Q: What is the target, and what is the starting binder?

A: The target is a YncE family protein from Enterobacteriaceae, possibly a single domain of it. The binder is a 119-residue nanobody.

Q: Take this as the target sequence: MKVPQAQGATDIARDPQTGRLYVASQETNNVVVLDADGKVLADTYIGAGGVSVVWDPLTSQVFAATRAGGTVAVLNKDGKLVANIPMDNTPNNLSAGPDGAVYLVSMYGTTGDKVQTGSVTKITAQK

And this as the starting nanobody: EVQLVESGGGVVQPGGSLRLSCAASGSVPNIIMMAWYRQAPGKQRELVALIFADGARLSADSVKGRFTISRVNAKDTVYLQMNSLRPEDTALYYCYMDERGYDGVGSYWGQGTLVTVSS

Structure prediction before any mutation:
Amino acid sequence: MKVPQAQGATDIARDPQTGRLYVASQETNNVVVLDADGKVLADTYIGAGGVSVVWDPLTSQVFAATRAGGTVAVLNKDGKLVANIPMDNTPNNLSAGPDGAVYLVSMYGTTGDKVQTGSVTKITAQK
Amino acid sequence: EVQLVESGGGVVQPGGSLRLSCAASGSVPNIIMMAWYRQAPGKQRELVALIFADGARLSADSVKGRFTISRVNAKDTVYLQMNSLRPEDTALYYCYMDERGYDGVGSYWGQGTLVTVSS
């Protein structure tokens, strides 16, 4: 199955309860939401260079890293952008834990082209 | 033009509490999220806590259980209640509000309020 709305697809996440798929793409700078049958439900711009996407089952939210955009985008289960979190680094990879924590790996800071160490940021839901 | 004005910073002993507030000077009709960031000397600015338009909240793990973000729906005002403060919480705290979620248009930063936790 081809998804022409997703050029340069880099990562995919799945909601196991609905079968929905969330596709991050670095060329079209979006997250595409597909239903279980592969129909496009939403197509949401998130910023430059979508490189990683995860589904957080605790919050029913989608997190996507934008490398060139320097953000973590947060979408609801329907693909609506509900936040775009500026980071002062280069987001690269996301992982979600069973407790609803979202871990971000950021690579190579951009401050003045100086050598930077990578970082891990842990973000958790407050009840 | 919109300006964010923080207040509530100060000097406090370890274990103490502070409440930061931030208000927009103009109307910001479609805020999708409000947040607090902090920057300690020599460190990159980091997210502390975030509140979505529907009231759901996220925080950095380092402040979980100690800091609570809240908002007043009618006033474009966001608060940060900081409890059980530690010396490592010493930083310049910035308010952030965003209307659009991307492209930098409709996003606003405050100038910061200093929190110092020292014995």

Where is the site?

A: Mostly on strands, around target residues V82 to P86 and K122 to A125, with neighboring loops. The nanobody meets it with both CDRs and framework. Numbering is sequential along each chain, rather than by an antibody scheme. Every structure and binding outcome here is computed, and none is measured.

Q: With the best design so far as the parent sequence, how does G101D in CDR3 fare?

A: It is predicted to bind far worse. The glycine's backbone hydrogen-bonds to target N84, while the mutant has no reliable pose. A side chain may crowd this spot or restrict the loop's shape.

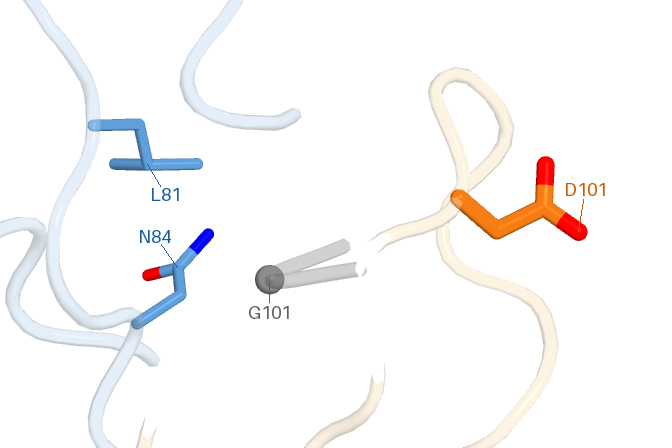
G101D overlaid on the parent pose near target L81 and N84, with the old side chain gray, the new orange and target residues blue. Here and below, any dashes link polar atoms that lie close in one sampled model; a bond that most other predictions lack is treated as absent in the text.

Q: What about D98F, also in CDR3?

A: Predicted affinity is far lower. The aspartate only grazes target N84, and the mutant cannot be placed confidently, so the contacts don't explain the loss.

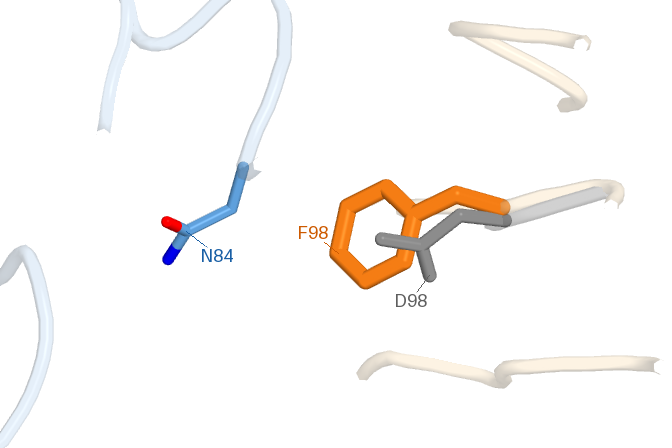
D98F overlaid on the parent pose beside target N84.

Q: And I32D in CDR1 with R57K in CDR2?

A: The pair is computed to be very unfavorable, with no dependable pose. Binder I32 brushes target V82 and A83, nonpolar company that may not suit a charge. Binder R57 hydrogen-bonds to the backbone of target Q126 and K127. Either swap could be responsible.

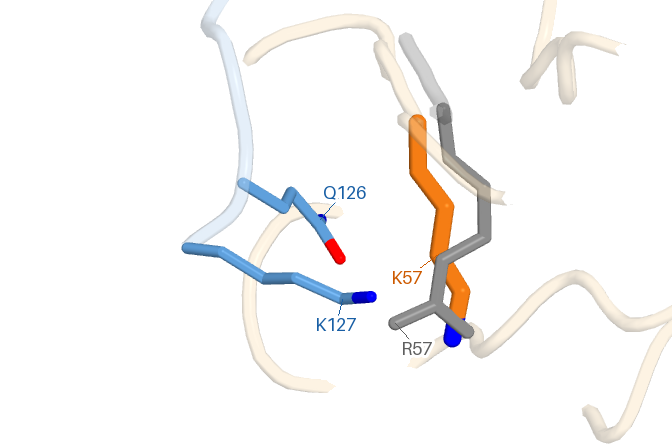
R57K with target Q126 and K127.

Q: What does G101K do?

A: This mutant is predicted to bind far worse, and the backbone bond to target N84 gives way to an uncertain pose. Both charges fare badly here, suggesting that glycine's small size or flexibility matters.

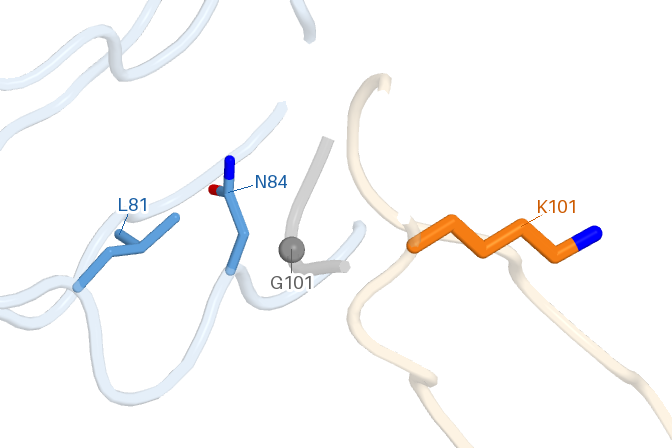
G101K overlaid on the parent pose near target L81 and N84.

Q: How about I32Y?

A: Predicted affinity is much lower, and no convincing complex emerges. Isoleucine touches target V82 and A83 only lightly, but a tyrosine ring may be too bulky to fit there.

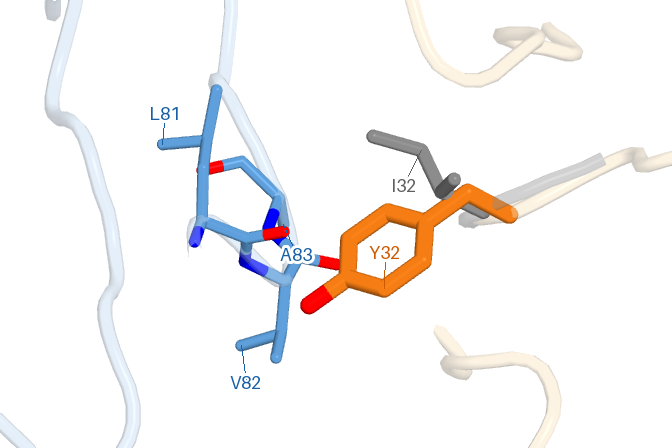
I32Y overlaid on the parent pose near target L81, V82 and A83.

Q: What happens with L50F and L58F in CDR2?

A: The mutant is predicted to bind better and becomes the parent sequence. Binder F50 keeps the leucine's contact with target I85 and adds I123. Binder F58 keeps target I123 and A125, trading F63 for T59 and T124. The larger rings plausibly cover this mostly nonpolar surface more fully, though neither swap can be credited alone.

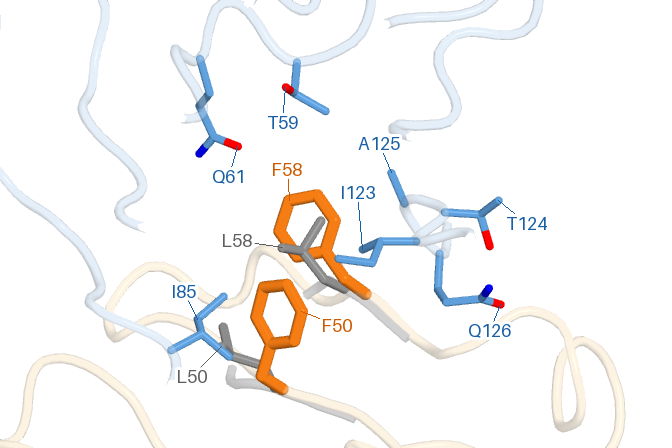
L50F and L58F with target T59, I85, I123, T124 and A125.

Q: And F50R with Y96F in CDR3?

A: Together they are computed to be very unfavorable, leaving no trustworthy pose. Binder F50 rests against target I85 and I123, and binder Y96 against target P86. Burying arginine among isoleucines is a likely cost, but the lost tyrosine hydroxyl could also matter.

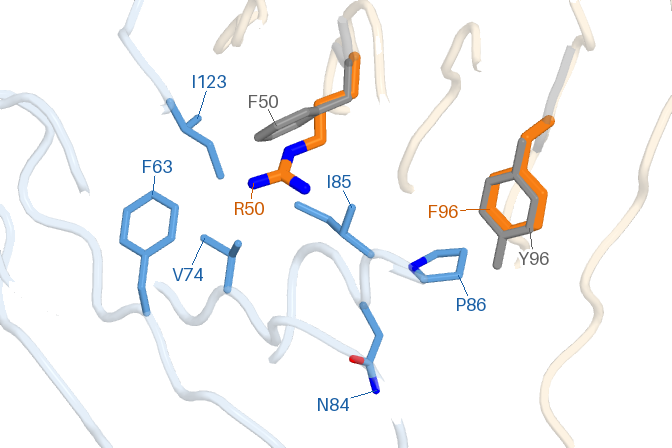
F50R and Y96F overlaid on the parent pose near target I85, P86 and I123.

Q: What about F52Q in CDR2?

A: Predicted affinity is far higher, and the swap joins the parent sequence. The phenylalanine lies against target V74, V82 and A83. Glutamine retains V82 and hydrogen-bonds to target Q61, while binder F50 shifts from target I123 to V74 and A83. The design thus seems to gain a polar bond while a neighboring ring covers the vacated surface.

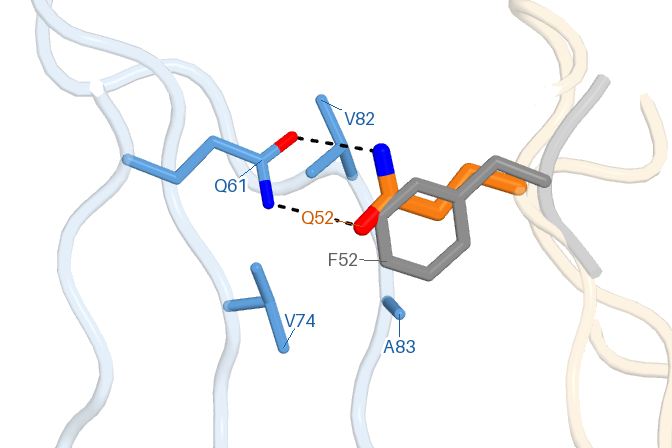
F52Q with target Q61, V74, V82 and A83.

Q: How does S59P in CDR2 fare?

A: Predicted affinity is about the same, so the parent sequence stays. Proline still touches target Q126 but loses serine's hydrogen bond to it and, lacking an amide hydrogen, the backbone bond with target T124. Nearby packing rearranges, which may compensate.

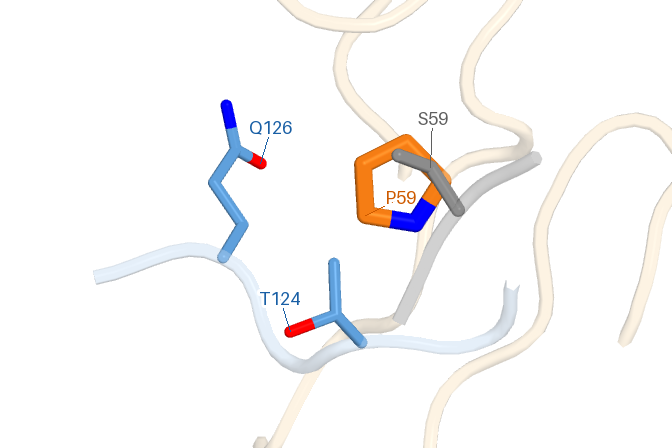
S59P with target T124 and Q126.

Q: And S59A with Y102W in CDR3?

A: The pair is computed to be neutral and is not kept. Alanine preserves the backbone bond with target T124 and the packing against Q126, but not the hydrogen bond to Q126. Tryptophan meets target Y45 as the tyrosine does. The serine hydroxyl again looks dispensable.

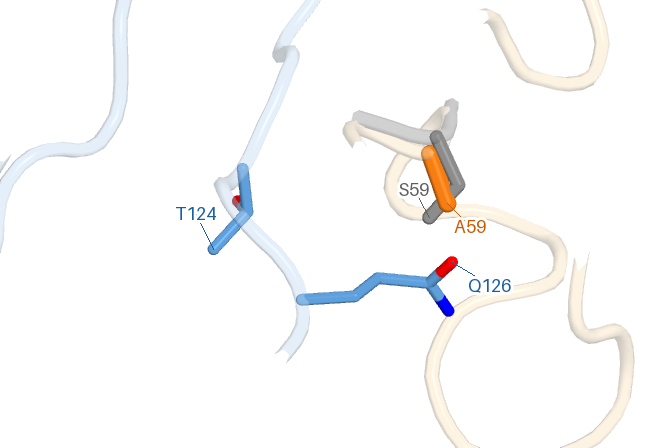
S59A with target T124 and Q126.

Q: What does D54E in CDR2 do?

A: It is predicted to bind about as well, and the parent sequence stands. Aspartate just skims target Q61, and glutamate finds no lasting partner, so little seems to be at stake.

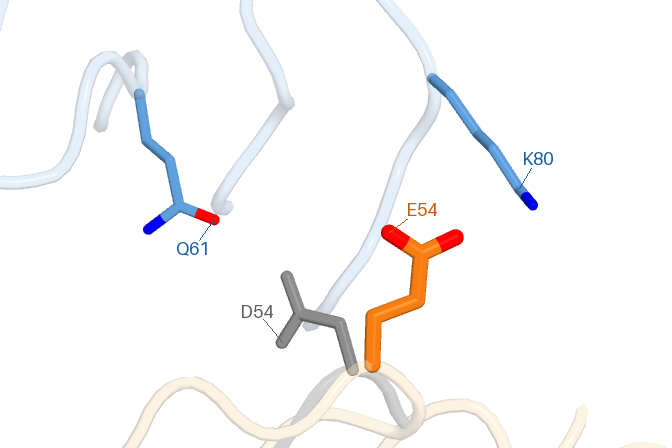
D54E with target Q61 and K80.

Q: How about D98K?

A: This mutant is predicted to bind far worse and has no reliable pose. The aspartate's faint contact with target N84 doesn't account for that, though reversing the charge might disturb CDR3.

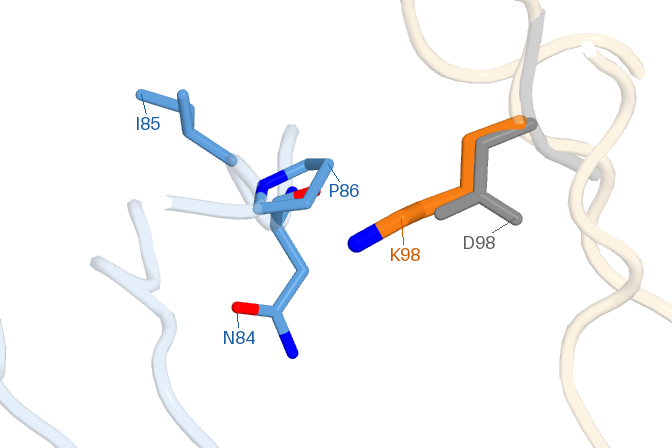
D98K overlaid on the parent pose near target N84, I85 and P86.

Q: And D54Y with F58Y?

A: Predicted affinity is much lower, and the binder's placement is uncertain. Binder D54 hardly reaches target Q61, whereas F58 nestles among target T59, F63, I123, T124 and A125. An added hydroxyl may fit poorly there, but the new bulk at 54 could also be responsible.

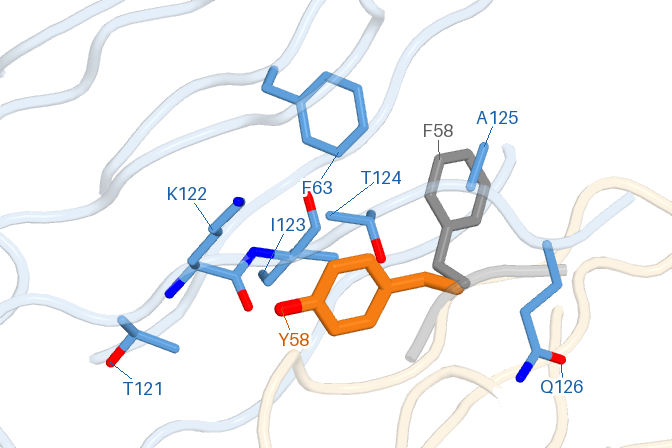
F58Y overlaid on the parent pose near target F63, I123, T124 and A125.

Q: What about I32L with A56I in CDR2?

A: The pair is computed to be favorable and enters the parent sequence. Leucine settles against target L81, V82 and A83, which isoleucine only brushes. Binder I56 reaches target T59, where alanine has no steady contact. Both add packing, so the credit cannot be divided.

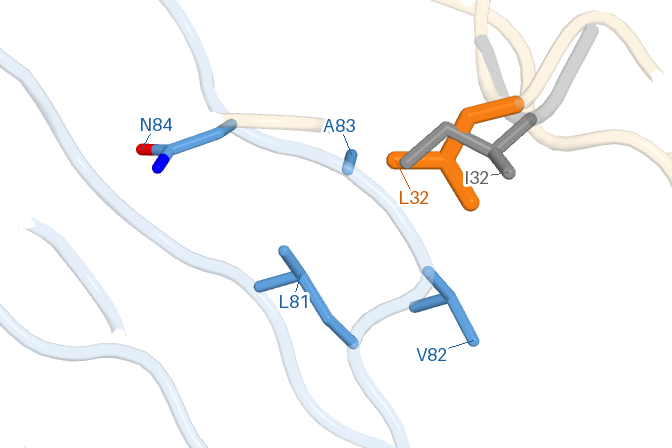
I32L with target L81, V82, A83 and N84.

Q: What does D98F do in this parent sequence?

A: Predicted affinity is essentially unchanged, so the swap is left out. Where aspartate grazes target N84, the ring lies against L81, A83 and N84. However, binder L32 loses its packing on target L81, V82 and A83, suggesting competition for one patch. The same swap is very unfavorable in the starting design, so its predicted effect depends on the surrounding sequence.

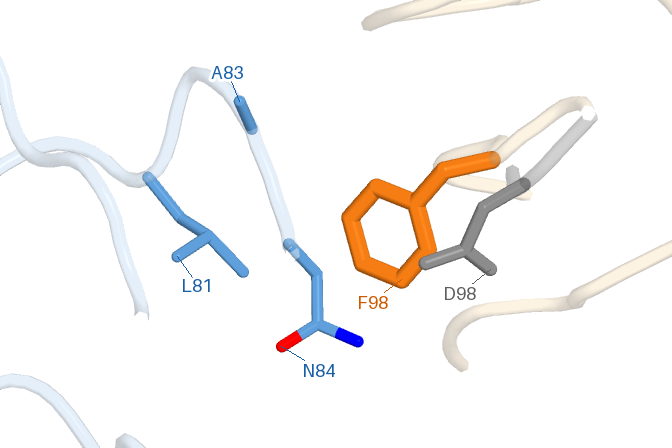
D98F with target L81, A83 and N84.

Q: Which design is best overall?

A: The one carrying I32L, L50F, F52Q, A56I and L58F. It is predicted to bind far better than the start, with a confidently modelled interface.

Its sequence is: EVQLVESGGGVVQPGGSLRLSCAASGSVPNILMMAWYRQAPGKQRELVAFIQADGIRFSADSVKGRFTISRVNAKDTVYLQMNSLRPEDTALYYCYMDERGYDGVGSYWGQGTLVTVSS

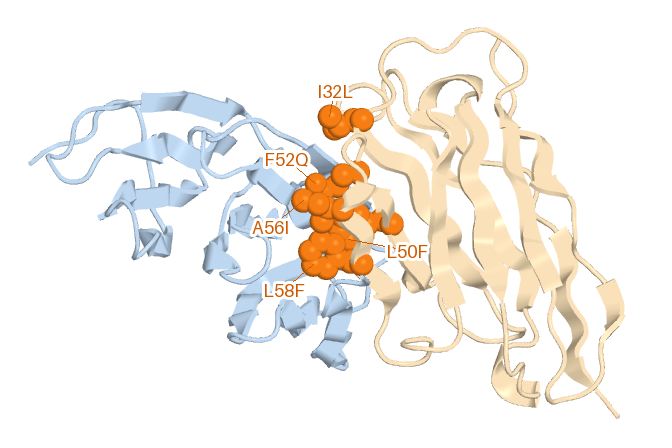
The final complex, with the target pale blue, the binder pale orange and side chains that differ from the start as orange spheres.

Q: What does this target want from a binder?

A: The predictions favor nonpolar packing bordered by hydrogen bonds. On the binder, that means phenylalanine at 50 against target V74, A83 and I85, and at 58 against target T59, F63, T124 and A125. Aliphatic side chains suit 32 and 56, though these, like the phenylalanines, are favored only as a pair. The clearest single gain is glutamine at 52, bonding to target Q61.

Other contacts persist from the start. Binder Y37, Y96 and W109 surround target P86, binder R45 and D61 form salt bridges with target D88 and K122, and binder R57 and S59 pair with the backbone of target Q126 and T124. Position 59 tolerates change.

The predictions argue for keeping glycine at 101 and avoiding tyrosine at 32 and lysine at 98. Charges at 32 or 50 and tyrosine at 54 or 58 are also suspect, although each appears only alongside another swap.